Interviewer: The target is UPF0102 protein AMK43_04565, from Leptotrichiaceae.

Target sequence: MKKKREIGFEFEDLAKKYLIEKGMRYIESNFYTRYGEIDLIFTDEDDKILVFVEVRYRKNTEFGEPLETIDRRKLEKIMISSQIYIKEKRWKQNVRYDVIGIKKDKSGNNKIDWIKNAF

Starting minibinder sequence: METPLERRLRLRMALLRTLIMAGRKLESGAITPAEFDAVVEEANKYVREDPSLAGLKAILVRAIRRRAQ

Modelled complex:
Amino acid sequence: MKKKREIGFEFEDLAKKYLIEKGMRYIESNFYTRYGEIDLIFTDEDDKILVFVEVRYRKNTEFGEPLETIDRRKLEKIMISSQIYIKEKRWKQNVRYDVIGIKKDKSGNNKIDWIKNAF
Amino acid sequence: METPLERRLRLRMALLRTLIMAGRKLESGAITPAEFDAVVEEANKYVREDPSLAGLKAILVRAIRRRAQ
């Protein structure tokens, strides 16, 4: 049985590759603060938008909007941690928060649901 | 001096914190559904300041009401 941490890295790597294929520029993963963690950080639109991405594994029966399944305290921690990152990098342009939901279909293949500007 | 980006993030955080706090109280029974509805109406002030928050507000409110049922 895979450890929870190893499963999380697998999904984060899948989301990373997916977003790169979609044309976003990868910056870094797993930005840690005392308040929380940002899973993935990208830029979009020729580096005009800084994008913070939360990666979630979803149950096969959870097709609702990603925010309906995400812990609201987690959203607050993401917002706090992202503000630290923005200040650290002196970012002055637009910011976006995206969610990548990943689930396995009946054939065992990963299905990715990318919600731009999720929160 | 607050930049436009800082202002947008402050409003987004204020909306989140307002609805998270009220949602916890609704789920615990510390406030009634009518009292929660009043908080939802008050939170429209953030959407008036930044209309792009309307979608986030709607999703959070729907999620909170579903969990409290």

All structures and outcomes here come from computation, not from experiment.

How does predicted affinity change with L5Y, in the binder's first helix?

Designer: It holds steady. The binder's Leu5 rests against the target's Val95, whereas tyrosine lies against Gln93 and Asn94, and the pose shifts. Binder Glu6 gains a salt bridge to target Lys92, but binder Arg12 loses its hydrogen bond to the backbone of target Phe119. The gains and losses seem to cancel, and the starting design remains the running best.

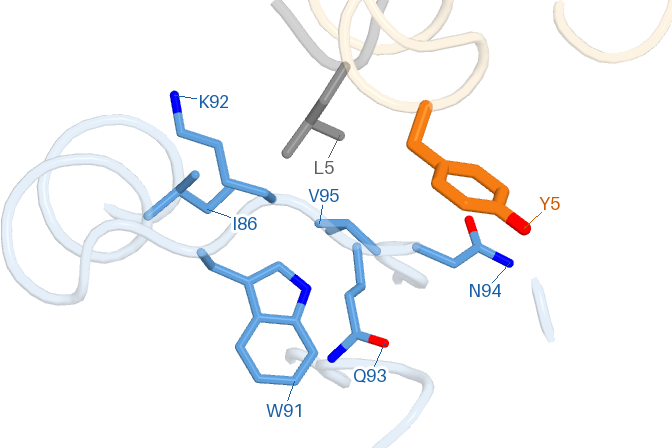
L5Y near target Gln93, Asn94 and Val95, with the old side chain in gray, the new one in orange and target residues in blue. In every panel, a dashed line is a polar contact in that particular model; some don't hold up in repeat predictions, and the text doesn't count them.

Interviewer: What's the binding outcome of L5V, at the same position?

Designer: A predicted reduction. The mutant has no reliable modelled pose, so its contacts are unknown. Valine is still hydrophobic, but it is shorter than leucine and may not reach the target's Val95.

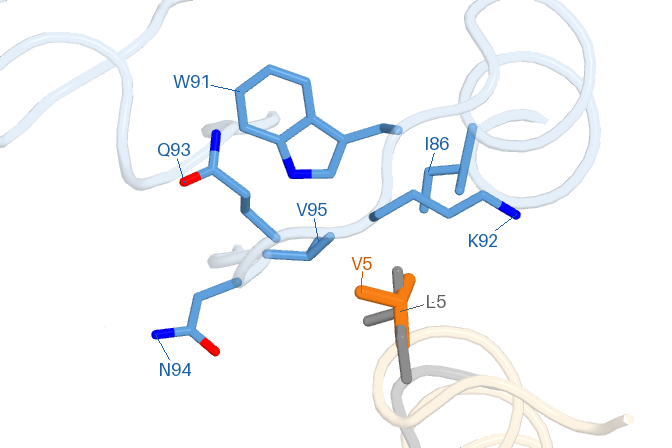
L5V, with target Ile86, Trp91 and Val95 nearby.

Interviewer: Can you tell me whether L5T improves or worsens binding?

Designer: It is predicted to worsen it, again without a dependable pose. Threonine is short and branches next to the backbone, like valine. Since the larger tyrosine is tolerated despite its hydroxyl, I infer that reach matters more than polarity here. The binder keeps Leu5.

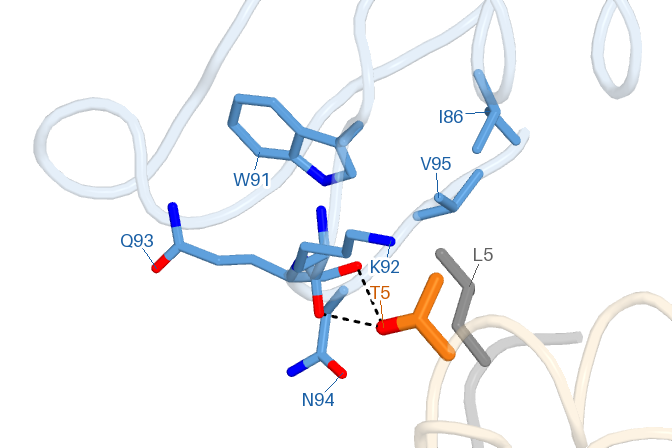
L5T beside the target stretch from Trp91 to Val95.

Interviewer: Is the L9F mutant, one helical turn along, a weaker or stronger partner for the target?

Designer: Weaker, the prediction suggests. Binder Leu9 fits against the target's Gln83 and Tyr97, between a helix and a strand. With phenylalanine, the binder cannot be placed with confidence. A rigid ring may be too bulky for that space.

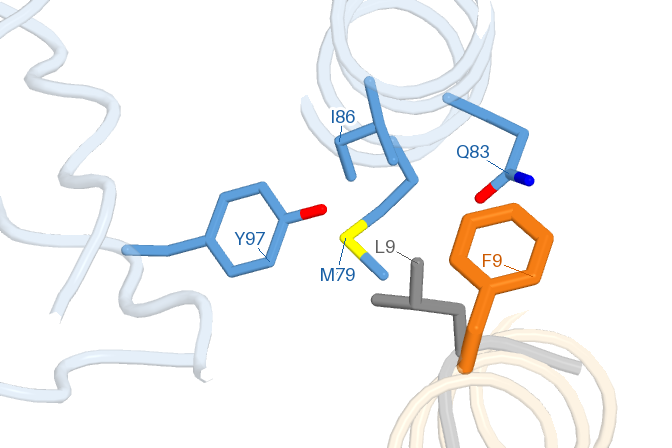
L9F among target Met79, Gln83, Ile86 and Tyr97.

Interviewer: Describe the change in predicted affinity resulting from L9R.

Designer: Predicted affinity falls, and no clear pose emerges. Arginine would bring a long, charged side chain to the place where leucine meets the target's Tyr97, and partly burying a charge is usually costly. Leucine stays.

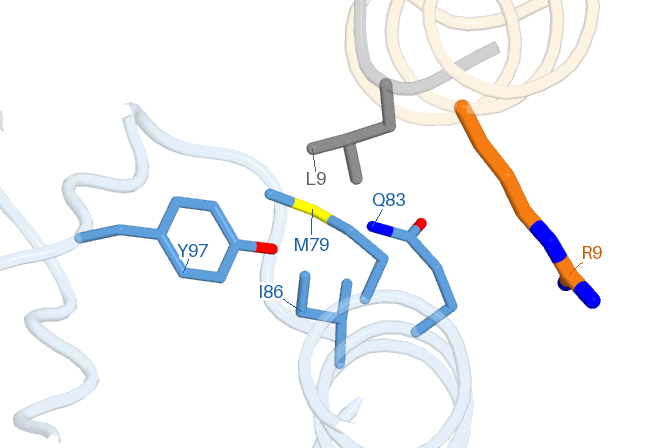
L9R with target Met79, Gln83, Ile86 and Tyr97.

Interviewer: What does R62H, in the binder's third helix, do to binding?

Designer: No meaningful shift is predicted. Histidine still touches the target's Glu68 but gives up arginine's salt bridge to it. The pose moves, bringing binder Leu9 against target Ile86 and breaking the salt bridge between binder Arg17 and target Glu76. New packing may offset the lost charge pairs. The mutation is not carried forward.

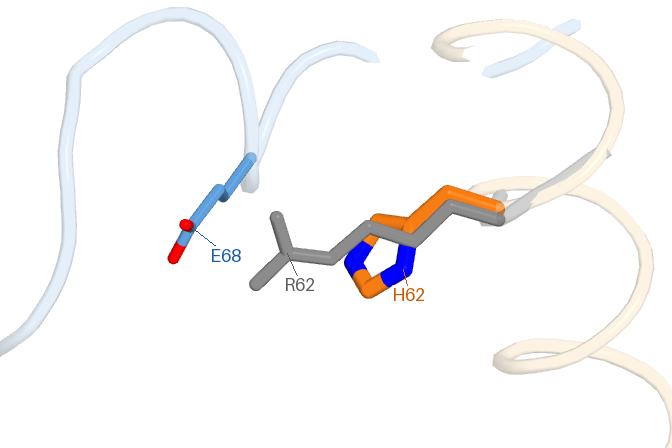
R62H beside target Glu68, with the old binder laid onto the new pose.

Interviewer: Does L56A, earlier in that helix, improve or worsen binding?

Designer: It improves predicted binding. Alanine touches the target's Phe119, just as leucine does. Elsewhere, binder Arg12 gains a hydrogen bond to target Asn117 and binder Ile59 meets target Ile115, although binder Arg17 comes near the like charge of target Arg72. The smaller side chain probably lets the helix settle against the end of the target chain. This mutant becomes the running best.

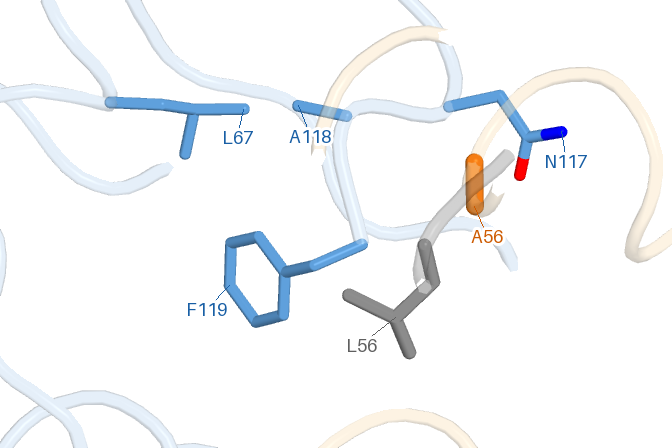
L56A near target Asn117, Ala118 and Phe119.

Interviewer: On that background, does R17L in the first helix make a weaker or stronger partner?

Designer: A far weaker one by prediction, with no trustworthy pose. Leucine would relieve the repulsion from the target's Arg72, but it also removes the salt bridge to the target's Glu76. That pairing, or at least a polar side chain on this charged patch, appears to matter more.

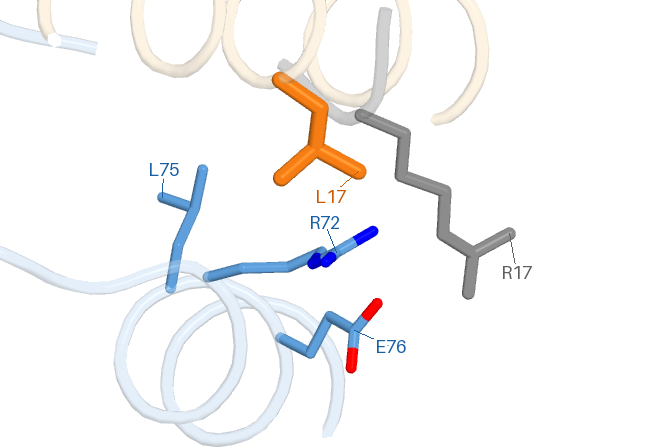
R17L facing target Arg72, Leu75 and Glu76.

Interviewer: How does predicted affinity respond to L5V now that L56A is in place?

Designer: It falls. In the running best, binder Leu5 lies against the target's Trp91 and Val95, while valine touches Ile86 instead. The contacts with target Asn117 and Ile115 that came with L56A also disappear. Valine fares worse on both backgrounds, which supports a need for reach.

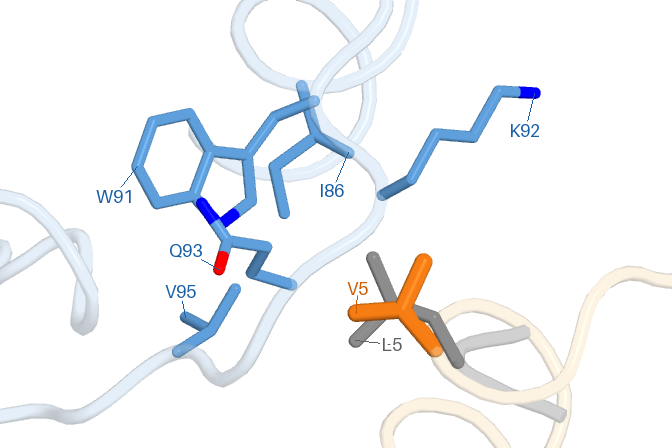
L5V among target Ile86, Trp91 and Val95.

Interviewer: What's the binding outcome of R67E, near the end of the third helix?

Designer: A large predicted reduction. In the running best, binder Arg67 leans on the target's Glu68 and donates a hydrogen bond to its backbone. A glutamate side chain cannot donate that bond and would put two negative charges together. That is a likely cause, though the mutant gives no firm pose to check it against.

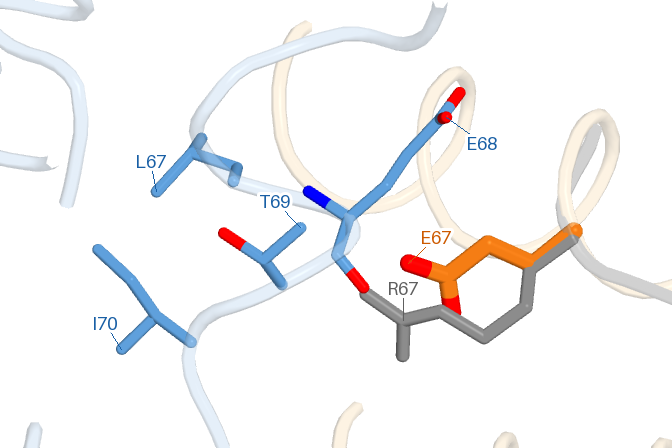
R67E near target Leu67, Glu68 and Thr69, with the mutant laid onto the earlier design's pose.

Interviewer: Can you tell me whether L9E, back in the first helix, helps or hurts binding?

Designer: It is expected to hurt it badly, and the binder's placement becomes uncertain. A carboxylate replaces the leucine that lies against the target's Tyr97. With an aromatic ring and both charges all faring worse, this site seems to prefer a medium-sized aliphatic side chain.

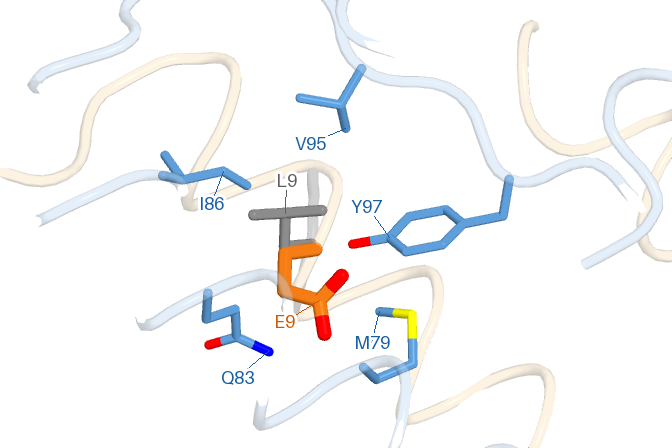
L9E near target Gln83, Val95 and Tyr97, with the mutant superposed on the earlier design's pose.

Interviewer: Is the L16F mutant, further along that helix, a weaker or stronger partner?

Designer: Much weaker, as modelled. Binder Leu16 contacts the target's Phe119 in the running best. Two aromatic rings can pair well, but they need room, and this mutant yields no convincing pose. I suspect crowding in the middle of the interface. The running best still carries only L56A.

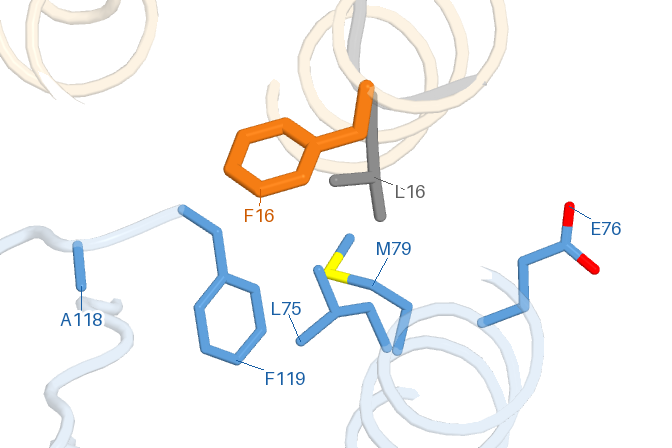
L16F near target Leu75, Met79 and Phe119, with the mutant laid onto the earlier design's pose.

Interviewer: Describe the change in predicted affinity from I59N, in the third helix.

Designer: Predicted affinity rises sharply. Isoleucine offers only nonpolar contact with the target's Ile115. Asparagine keeps that contact, adds target Ala118, and hydrogen-bonds to the backbone of target Lys116 and Asn117. Its amide can both donate and accept hydrogen bonds, which probably suits the backbone groups of this loop.

Binder Leu60 also meets target Phe119, and binder Glu27 forms a salt bridge with target Arg72. The running best is now L56A+I59N.

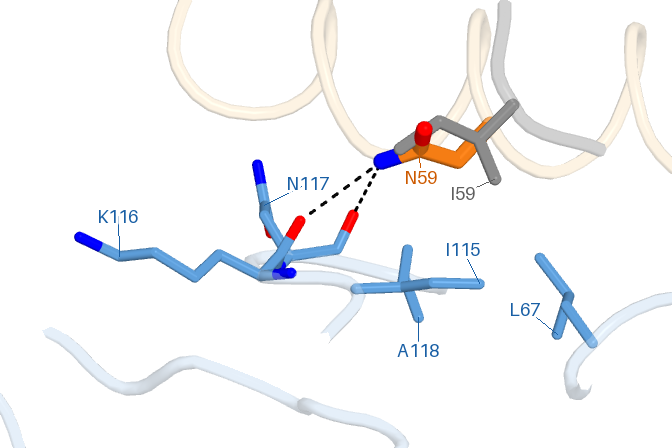
I59N alongside target Ile115, Lys116, Asn117 and Ala118.

Interviewer: What's the outcome for binding of I20M, in the first helix?

Designer: A predicted improvement. Isoleucine touches the target's Arg72, and the longer, more flexible methionine reaches Asp71 as well. Binder Met21 also comes against target Arg72, and binder Ala56 forms a backbone-to-backbone hydrogen bond with target Asn117. This fit seems to outweigh the losses, which include the salt bridge from binder Glu27. The running best becomes L56A+I59N+I20M.

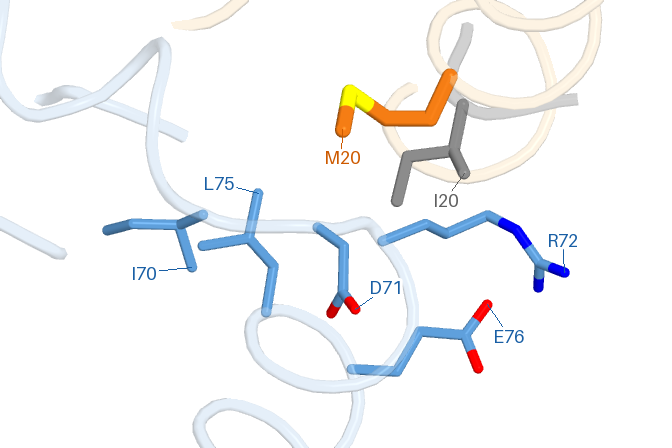
I20M beside target Asp71, Arg72 and Leu75.

Interviewer: Does L60F, in the third helix, improve or worsen binding?

Designer: It greatly worsens predicted binding. Phenylalanine keeps leucine's contact with the target's Phe119 and adds Leu67 and Leu75. However, binder Leu16 moves off target Leu75 and Glu76 onto Phe119, and binder Arg12 loses its hydrogen bond to target Asn117. The ring may gain its contacts by displacing its neighbors, though the contacts alone don't explain so large a drop.

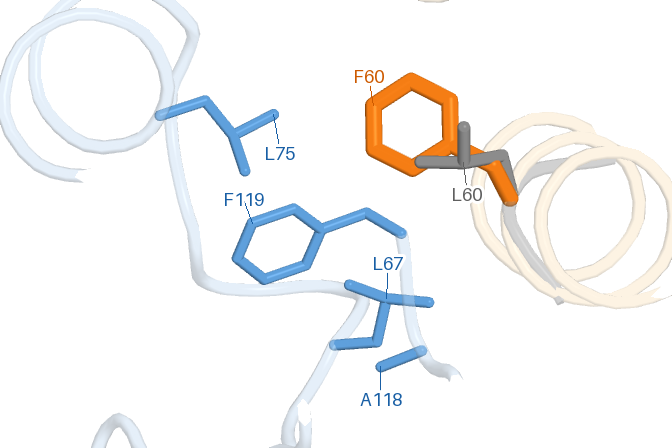
L60F among target Leu67, Leu75, Ala118 and Phe119.

Interviewer: Does P4E, near the start of the first helix, give a weaker or stronger partner?

Designer: Apparently neither, going by the prediction. Neither proline nor glutamate makes a lasting contact with the target, so the added charge presumably has little to act on. The running best keeps Pro4.

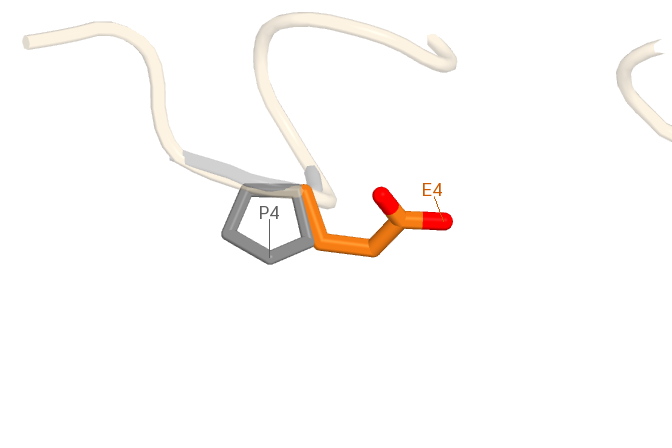
P4E on the binder, with no target residue close enough to be drawn.

Interviewer: What happens to predicted affinity with A56E, in the third helix?

Designer: It falls steeply, leaving no reliable pose. Binder Ala56 sits against target Phe119, close enough for its backbone to bond with that of target Asn117. Glutamate adds bulk and charge at that close approach. Since alanine also outperforms leucine, small size is probably what this position needs.

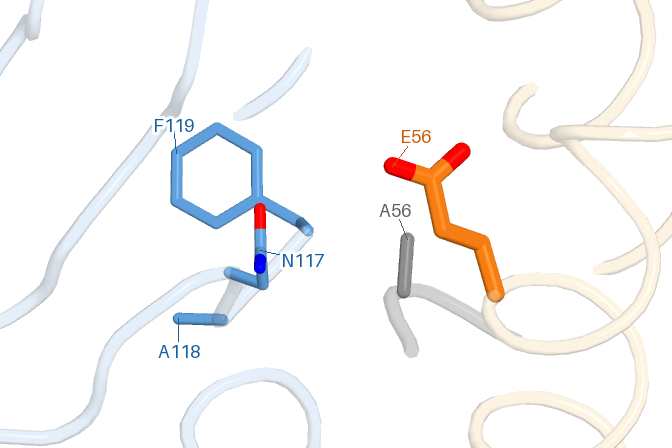
A56E next to target Asn117, Ala118 and Phe119.

Interviewer: What's the binding outcome of A63R, two turns further on?

Designer: A predicted reduction. Alanine nestles against the target's Leu67 and Glu68. Arginine keeps the Leu67 contact and hydrogen-bonds to the backbone of target Leu67 and Ala118. But binder Ser52 and Ala56 lose their hydrogen bonds to target Asn117, and binder Met20 leaves target Asp71. The long side chain may nudge the helix out of place, so alanine stays.

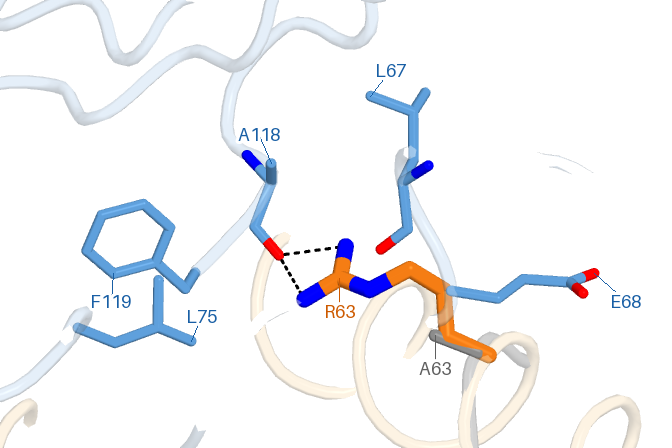
A63R near target Leu67, Glu68 and Ala118.

Interviewer: Which design comes out best overall?

Designer: The one carrying L56A+I59N+I20M. It is predicted to bind far better than the starting design, and its interface is modelled with confidence.

Final sequence: METPLERRLRLRMALLRTLMMAGRKLESGAITPAEFDAVVEEANKYVREDPSLAGAKANLVRAIRRRAQ

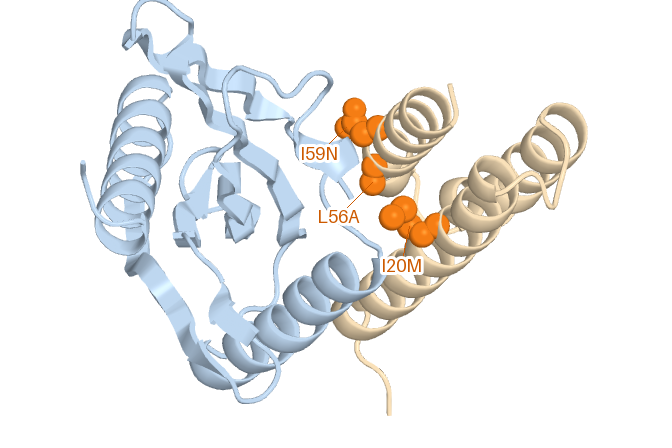
The whole final complex, with the target in pale blue, the binder in pale orange and the side chains that differ from the start as orange spheres.

Interviewer: What does this target want from a binder?

Designer: The predictions favor a first helix with well-sized nonpolar side chains. Binder Leu5 reaches target Trp91 and Val95, binder Leu9 fits against target Gln83 and Tyr97, and binder Leu16 meets target Leu75 and Glu76. A flexible methionine at binder position 20 extends to target Asp71 and Arg72. Alongside these, binder Arg17 pairs with target Glu76. Binder Arg12 hydrogen-bonds to target Asn117 and Phe119, though no mutant tests it directly.

On the third helix, they favor a close approach to the target's last residues, Ile115 to Phe119. In the binder, that means a small alanine at 56, asparagine at 59 to bond with the target backbone, and leucine at 60. Further along, binder Ala63 and Arg67 suit the target loop around Glu68.

They disfavor short, branched side chains at binder position 5, phenylalanine at 9, 16 or 60, either charge at 9, leucine at 17, long side chains at 56 or 63, and a negative charge at 67. Extra contacts at one position are no assurance of better predicted binding, especially when hydrogen bonds to the target's Asn117 are lost in exchange.